Target, aryl-sulfate sulfotransferase from Alphaproteobacteria (possibly one domain of it): MIRKHSISLHGHRTSFSLEDAFWQEIRTIADHRQMPIASLIAEIDSNRRPDCNLSSALRLYVLDWLKGTLAS

Starting antibody Fv, numbered sequentially along each chain: VH: QVQLQQPGAELVKPGTSMKLSCKASGYTFKFSEMHWVKQRPGQGLEWIGMIYAFDDNTKYNENFKSKATLTVDKSSSTAYMQFSSLTSEDSAVYYCVRYTIIKIGGGFNPFYWGQGTTLTVSS VL: DIVLTQSPASLAVSLGQRATISCRASESVTKGSVTFMHWYQQKPGQPPKLLIFRASRLQSGIPVRFSGSGSRTDFTLTINPVEADDVATYYCHQDNKIPWTFGSGTKLEIK

Computed backbone of the complex, before any changes:
Amino acid sequence: MIRKHSISLHGHRTSFSLEDAFWQEIRTIADHRQMPIASLIAEIDSNRRPDCNLSSALRLYVLDWLKGTLAS
Amino acid sequence: QVQLQQPGAELVKPGTSMKLSCKASGYTFKFSEMHWVKQRPGQGLEWIGMIYAFDDNTKYNENFKSKATLTVDKSSSTAYMQFSSLTSEDSAVYYCVRYTIIKIGGGFNPFYWGQGTTLTVSS
Amino acid sequence: DIVLTQSPASLAVSLGQRATISCRASESVTKGSVTFMHWYQQKPGQPPKLLIFRASRLQSGIPVRFSGSGSRTDFTLTINPVEADDVATYYCHQDNKIPWTFGSGTKLEIK
């Protein structure tokens, strides 16, 4: 199920849409890195390419995270 | 290619303060965590703490909170660990470790270790 | 803190034989689909060298004779066959929680 999320980034309201499975991985990553989820999303937003929307950048980040777990 | 440059050795007297450096290159310094690890001769490894260059957030092992202060200089891509009032118990090898959960540079390497600085605190 | 109990403290193995090193965590080091246990080799005067990450993934450039297995709390590093270059101290490492913690090490020698 895809859900819309809204958070405050750098004093501005930002929204994105993610499937529940991707959202759960973002939460897991933020917990592992011991940081607020908004801070993780701000990092991803700041590092993304201009032609890559935030929702896509979040999914690609999760994909990269999971590739680190898959080669066994 | 990722590099972490640390001075090879430092010799200091007890009671002084000093700052160990770790100069990074070959990756985006801003989006990686820098961790510090202590190893006493012939002994195991102790995590000191970390600093995240993106927001300067720090986390410390409780055992090191009164001993070490972690900082970064983003303009030179350099992480620092400053000691307060050195004792002989601080004699050890100190490693900086770049941590990332994503691919940076030529592949996935979640823990990249510097060569370490051998700190000797001698009266 | 998560305590890592590593055994044995030292191990003497003949060339060509199998070495097995154990690491037990005081609590699970798994979060979601990821296991946060890693293995290092360290030779004198060198930093730890990553061999295995996330329990069983072989780091690039490490020979296939190194392998890792285990889950949640019980982990094993296997070296098969042991070669002369493998004389070193081996450490397990967890980053599931801060502080990061390490096993006390296993010294591998050739007998």
């Amino acid at each position: 199920m895809i859900r819309k999320h809204s958070i405050s980034l750098h004093g501005h309201r930002t929204s994105f849409s993610l499937e529940d499975a991707f959202w759960q991985e973002i939460r897991t990553i933020a917990d592992h890195r011991q940081m607020p989820i908004a801070s993780l999303i701000a990092e991803i937003d700041s590092n993304r390419r201009p032609d890559c929307n935030l929702s896509s950048a979040l999914r690609l980040y999760v994909l990269d995270w999971l590739k680190g777990t898959l080669a066994s | 290619q990722v590099q972490l440059q640390q001075p090879g050795a430092e010799l200091v007297k007890p009671g002084t303060s000093m700052k160990l450096s770790c100069k990074a290159s070959g990756y985006t310094f801003k989006f990686s965590e820098m961790h510090w690890v202590k190893q006493r001769p012939g002994q195991g490894l102790e995590w000191i703490g970390m600093i995240y260059a993106f927001d300067d957030n720090t986390k410390y092992n409780e055992n090191f909170k009164s001993k070490a202060t972690l900082t970064v200089d983003k303009s030179s891509s350099t992480a620092y660990m400053q000691f307060s009032s050195l004792t002989s118990e601080d004699s050890a090898v100190y490693y900086c470790v770049r941590y990332t959960i994503i691919k940076i540079g030529g592949g996935f390497n979640p823990f990249y270790w510097g060569q370490g600085t051998t700190l000797t605190v001698s009266s | 803190d998560i305590v890592l109990t590593q055994s044995p403290a030292s191990l003497a193995v003949s060339l060509g034989q199998r070495a097995t090193i154990s690491c037990r965590a005081s609590e699970s080091v798994t979060k979601g689909s990821v296991t946060f246990m890693h293995w290092y080799q360290q030779k004198p005067g060198q930093p730890p060298k990553l061999l295995i990450f996330r329990a069983s993934r072989l780091q690039s450039g490490i020979p296939v004779r190194f392998s890792g297995s285990g889950s949640r709390t019980d982990f094993t590093l296997t070296i098969n066959p042991v070669e002369a270059d493998d004389v070193a101290t081996y450490y397990c490492h967890q980053d599931n929680k801060i502080p990061w913690t390490f096993g006390s090490g296993t010294k591998l020698e050739i007998k």

All structures and binding effects reported here were predicted by computation, not measured.

## Mutant 1

The mutant with heavy Y52->W and heavy I102->K was expected to bind the target about as well as the starting design. In CDR-H2, heavy Y52 had hydrogen-bonded to target R33 and E43 and rested against M35 and E43. Tryptophan, which lacks the hydroxyl, kept only the M35 contact. In CDR-H3, lysine at heavy 102 held on to target Y61 but lost the isoleucine's contact with D64.

Nearby, heavy K59 lost its hydrogen bond to the target Q34 backbone, while heavy Y99 settled against target H32. The contacts did not clearly explain why these losses cost so little. Neither change was kept.

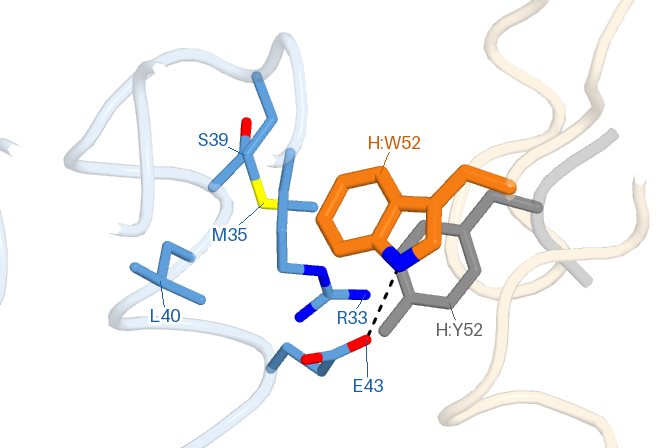
Heavy Y52->W near target R33, M35, S39, L40 and E43, with the old side chain in gray, the new one in orange and target residues in blue. In every panel, a dashed line is a polar contact in that particular model; the text goes by what most predictions agree on, which may be fewer bonds.

## Mutant 2

With heavy F108->P and light R54->I, predicted binding was far worse than for the best design so far, still the starting one. Heavy F108, in CDR-H3, had lain against target G68. Light R54, in CDR-L2, had hydrogen-bonded to the backbone of target W65 and G68 and touched both, along with T69.

The mutant could not be placed reliably on the target. Isoleucine cannot donate side-chain hydrogen bonds, and proline removes an aromatic ring while constraining the loop, so either change could have been responsible. Both were dropped.

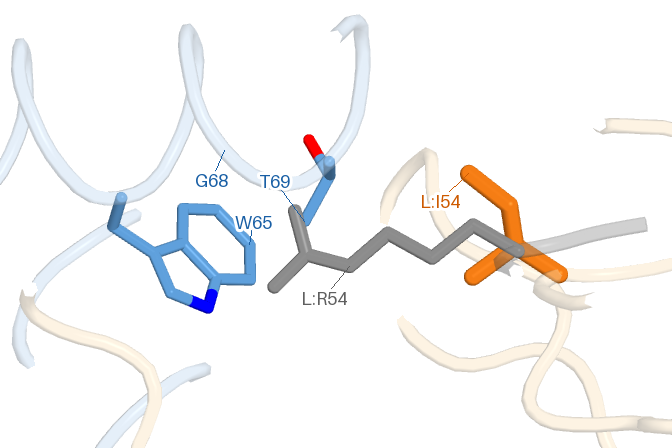
Light R54->I with target W65, G68 and T69.

## Mutant 3

In the light V34->Y mutant, the modelled association with the target was about as strong as in the best design so far. The CDR-L1 valine had touched target W65 and T69. The longer tyrosine kept those contacts, reached E25, T28 and L66, and formed hydrogen bonds with E25 and W65.

Meanwhile, light R54 lost its hydrogen bonds to the target W65 and G68 backbone and no longer rested on G68. The gains at one position may have been cancelled by the losses at the other. Valine was retained.

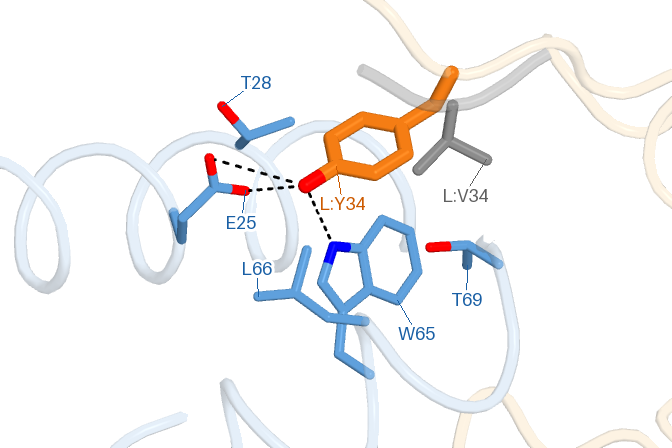
Light V34->Y among target E25, T28, W65, L66 and T69.

## Mutant 4

The short version for light R54->N: likely worse binding than the best design so far. No dependable model of the complex emerged, and this time the arginine was the only residue changed.

Target W65 and G68 lie at the end of a helix, where exposed backbone carbonyls suit a positively charged hydrogen-bond donor. Asparagine can donate hydrogen bonds, but it is neutral and much shorter, and so was probably a poor match. The change was discarded.

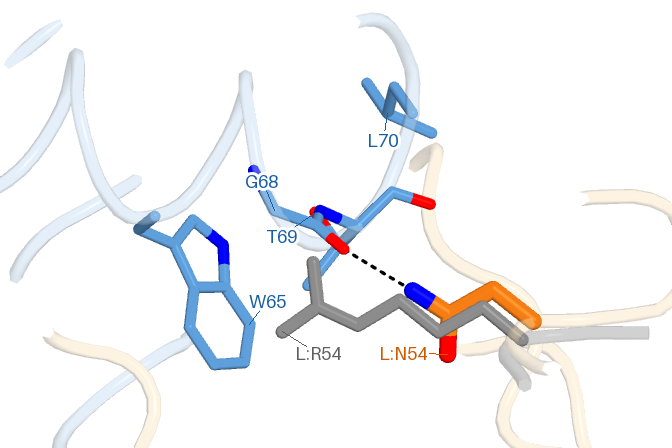
Light R54->N beside target W65, G68, T69 and L70.

## Mutant 5

The mutant carrying heavy I102->V and light D95->T was predicted to engage the target about as strongly as the best design so far did. Valine, one carbon smaller than isoleucine, made the same contacts with target Y61 and D64. At light 95 in CDR-L3, both aspartate and threonine only grazed target H32.

The interface was essentially preserved, suggesting that neither the extra carbon nor the negative charge had contributed much. Neither change was carried forward.

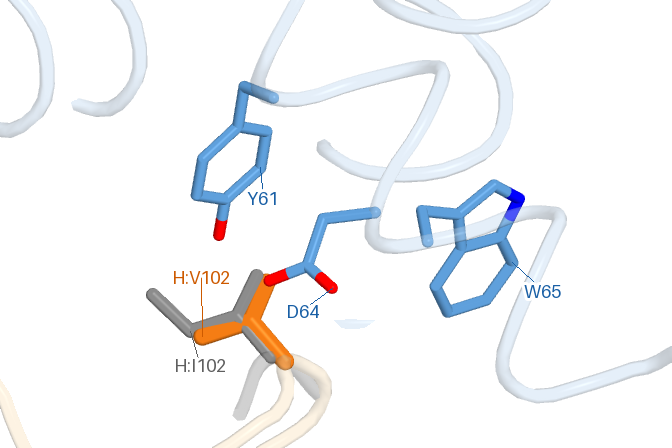
Heavy I102->V next to target Y61, D64 and W65.

## Mutant 6

With light S56->R and light I98->L, the binder's computed hold on the target was essentially unchanged from the best design so far. Light 56, in CDR-L2, made no lasting contact as either serine or arginine, so the added charge had no evident partner. In CDR-L3, leucine lay against target Q34 as its isomer isoleucine had.

Light R57 lost its contact with target T69, at no apparent cost. Both changes were set aside.

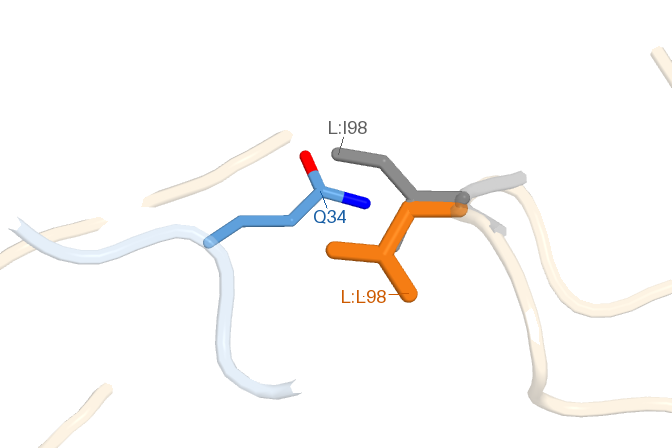
Light I98->L alongside target Q34.

## Mutant 7

The mutant combining light G32->D and light F53->P was expected to bind far less tightly than the best design so far. Light G32, in CDR-L1, had only brushed target T28, and the framework residue light F53 had only brushed target G68. The mutant had no trustworthy bound structure.

Such faint contacts did not account for so large a drop. Replacing glycine restricts the backbone, and proline directly before light R54 could have distorted CDR-L2, but the two effects were not separated. Neither change was kept.

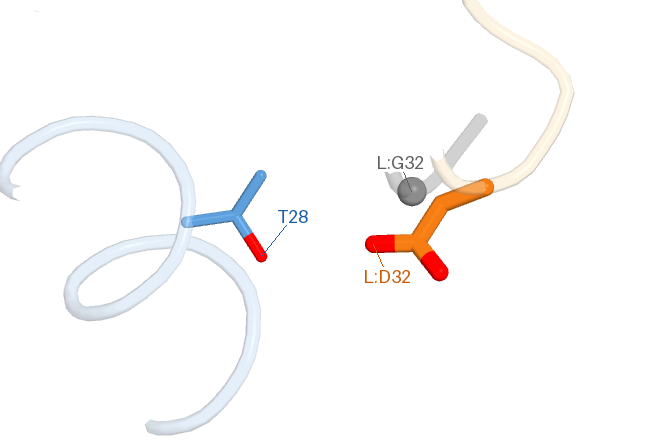
Light G32->D near target T28, with the mutant laid onto the earlier design's pose.

## Mutant 8

The form with heavy I102->L and light R54->S performed worse in the predictions than the best design so far. Its position on the target was uncertain, so it was unclear whether leucine preserved the isoleucine's contacts with target Y61 and D64.

Serine has neither the reach nor the charge that arginine had brought to target W65 and G68. Since replacing light R54 alone had already been harmful, serine was the likelier cause, though leucine could not be cleared. Both were dropped.

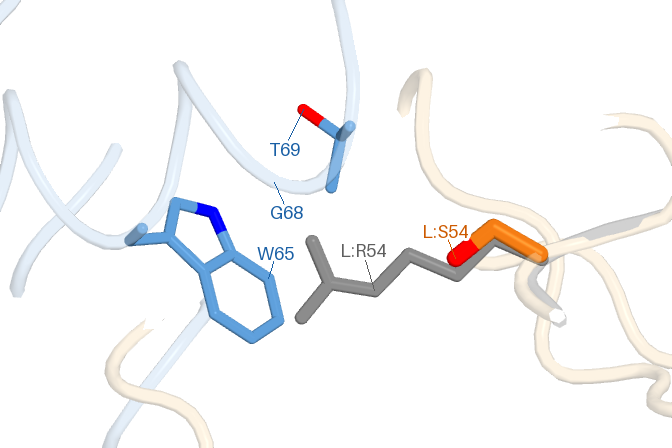
Light R54->S with target W65, G68 and T69.

## Mutant 9

In the light R54->W mutant, the predicted interaction was weaker than in the best design so far, and the complex could not be modelled with confidence. Tryptophan offered a broad surface for the patch formed by target W65, G68 and T69, but it is rigid and uncharged. Bulk alone apparently could not replace arginine's flexible, charged side chain, and the change was rejected.

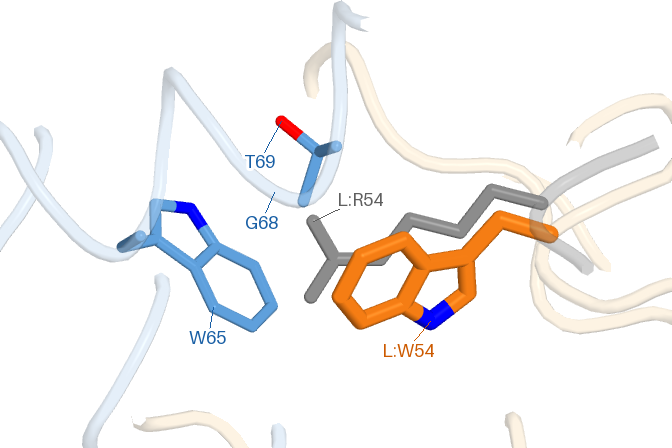
Light R54->W beside target W65, G68 and T69.

## Mutant 10

For light R54->Q, the forecast was poorer binding than the best design so far. Again, no reliable placement was found. Glutamine is longer than asparagine and can donate hydrogen bonds, yet it still falls short of arginine and carries no charge.

Small, polar and aromatic replacements had all fared poorly, which suggested that this end of the target helix favored arginine's combination of length and positive charge. Arginine stayed.

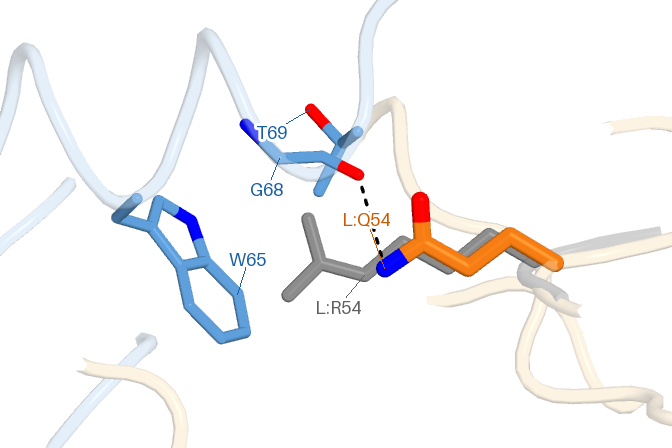
Light R54->Q near target W65, G68 and T69.

## Mutant 11

The mutant with heavy Y99->F and heavy I101->V, both in CDR-H3, was modelled as engaging the target about as strongly as the best design so far did. Without the hydroxyl, heavy 99 lost its hydrogen bond to target H32, but the phenylalanine ring rested against that residue instead. Valine at heavy 101 kept the isoleucine's contacts with target Y61 and W65 and added R33.

The new close contacts may have made up for the lost hydrogen bond. With no net gain, neither change was adopted.

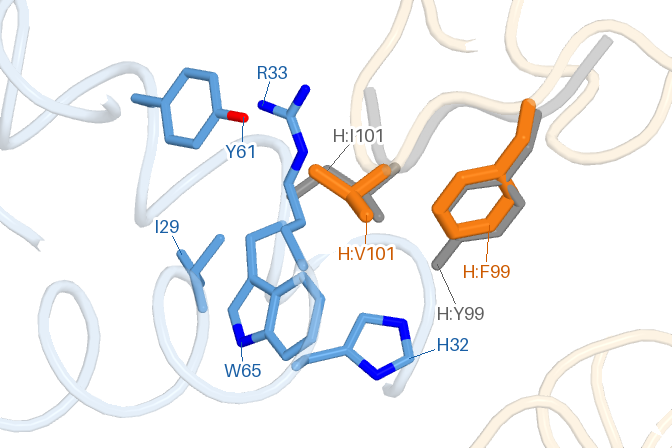
Heavy I101->V and heavy Y99->F among target I29, H32, R33, Y61 and W65.

## Mutant 12

With heavy T28->N and light R57->V, the predicted hold on the target tightened relative to the best design so far. Light R57, in CDR-L2, had hydrogen-bonded to the target K67 backbone and touched G68, T69 and A71. Valine gave up the hydrogen bond and G68, and lay against T69, L70 and A71. In CDR-H1, heavy T28 had made no persistent contact, and asparagine just reached target N47.

Light V34 lost target T69, and light R54 lost its hydrogen bond to the target G68 backbone, so that bond appeared dispensable. A compact nonpolar residue may have suited the target's largely nonpolar tail, although neither change was tested alone. Both were carried forward.

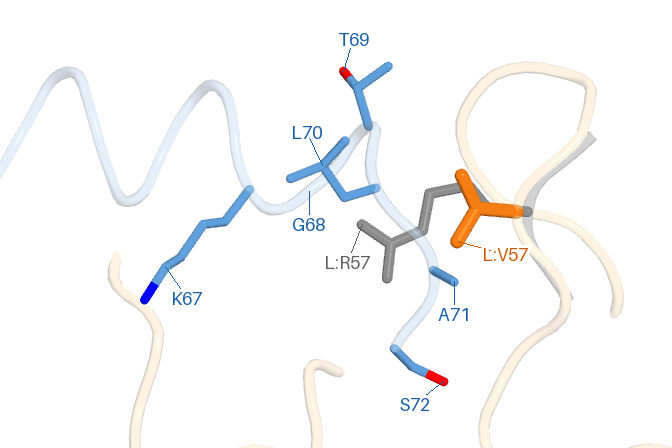
Light R57->V along target K67, G68, T69, L70, A71 and S72.

## Mutant 13

The heavy I102->P mutant was expected to bind more tightly than the best design so far, mutant 12. In that design the isoleucine had touched only target Y61, whereas proline sat against G68. Its CDR-H3 neighbors also came into play: heavy K103 met target D64, and heavy I104 met target L63 and K67.

These gains came with the loss of heavy K59's hydrogen bond to the target Q34 backbone, and of the contacts that light F53 and light R54 had made with target G68. Proline restricts backbone rotation and probably favored a loop shape that laid more of CDR-H3 along the target helix. The change was kept.

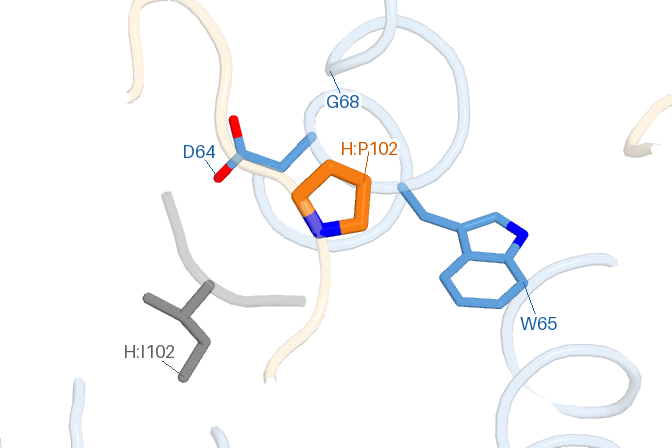
Heavy I102->P near target D64, W65 and G68, with the old binder laid onto the new pose.

## Mutant 14

With heavy D55->E and light F36->L, the computed performance against the target was better than that of the best design so far, mutant 13. In CDR-H2, aspartate had only skimmed target S39, while glutamate, one methylene longer, made firm contact. In CDR-L1, leucine kept the phenylalanine's contacts with target H32 and W65.

Elsewhere, heavy E33 gained close contact with target R33, light K31 with target H32, and light R54 with target W65. The smaller leucine may have let the surfaces settle together, or glutamate's reach may have helped; the credit could not be divided. Both changes were carried forward.

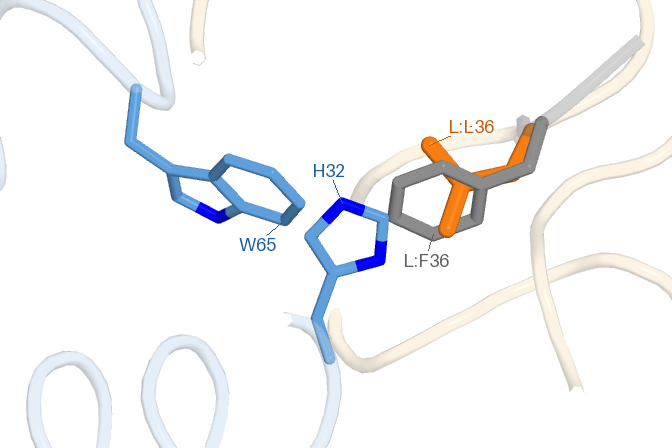
Light F36->L with target H32 and W65.

## Mutant 15

In the light I98->T mutant, predicted binding was about as strong as in the best design so far, mutant 14. Threonine kept the isoleucine's contact with target Q34 and added a hydrogen bond to it. However, heavy N57 lost its hydrogen bond to the target Q34 backbone, and heavy Y99 no longer rested against target H32. The exchange appeared to be even, and isoleucine was retained.

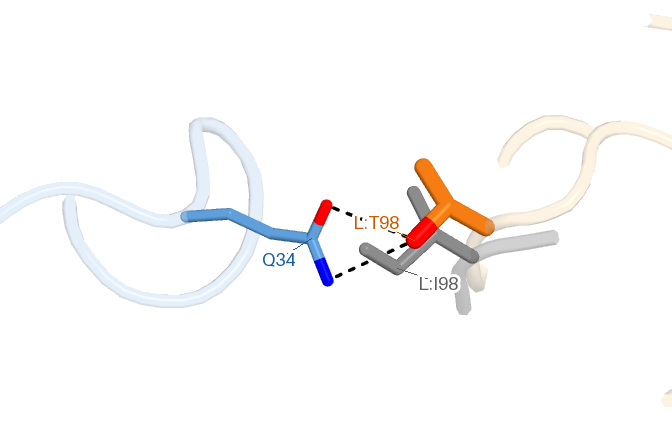
Light I98->T beside target Q34.

## Final design and the target's preferences

Mutant 14 was the best overall, with a confidently modelled interface and predicted binding far better than the starting design's. It carried heavy T28->N, D55->E and I102->P, and light F36->L and R57->V.

Final sequence: VH: QVQLQQPGAELVKPGTSMKLSCKASGYNFKFSEMHWVKQRPGQGLEWIGMIYAFEDNTKYNENFKSKATLTVDKSSSTAYMQFSSLTSEDSAVYYCVRYTIPKIGGGFNPFYWGQGTTLTVSS VL: DIVLTQSPASLAVSLGQRATISCRASESVTKGSVTLMHWYQQKPGQPPKLLIFRASVLQSGIPVRFSGSGSRTDFTLTINPVEADDVATYYCHQDNKIPWTFGSGTKLEIK

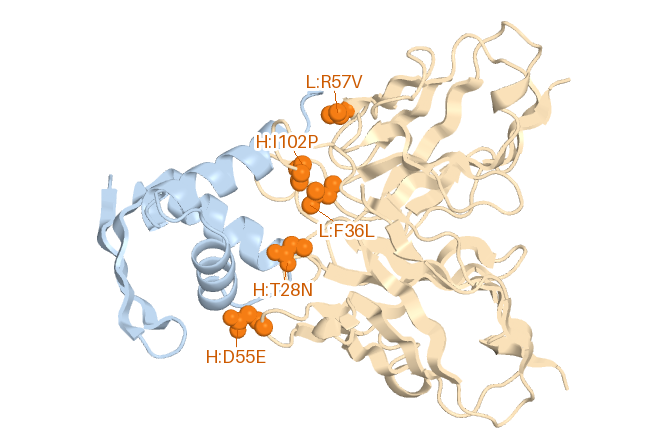
The whole final complex, with the target in pale blue, the binder in pale orange and side chains that differ from the start as orange spheres.

The predictions favored nonpolar cover around target Y61 and W65, supplied by heavy I101, light V34 and light L36, with arginine at light 54 bonding to the W65 backbone. Proline at heavy 102 was favored, apparently because it brought heavy K103 and I104 onto the same target helix. Valine at light 57 and asparagine at heavy 28 were supported only as a pair, as were glutamate at heavy 55 and leucine at light 36.

Across the rest of the modelled interface, opposite charges paired heavy E33 with target R33 and light K31 with target D31. Aromatic heavy F31, Y52 and F54 covered the helix around target E43, and an aromatic ring at heavy 99 met target H32. Of these, only heavy 52 and 99 were varied, and each tolerated another aromatic residue within a double mutant. Light 98, against target Q34, accepted isoleucine, leucine or threonine.

The clearest thing to avoid was replacing light R54. The predictions also argued against the pair light G32->D and F53->P, and left heavy F108->P suspect, so proline's benefit at heavy 102 could not be assumed elsewhere. New hydrogen bonds, as at light 34 and 98, brought no predicted gain when neighboring residues lost theirs.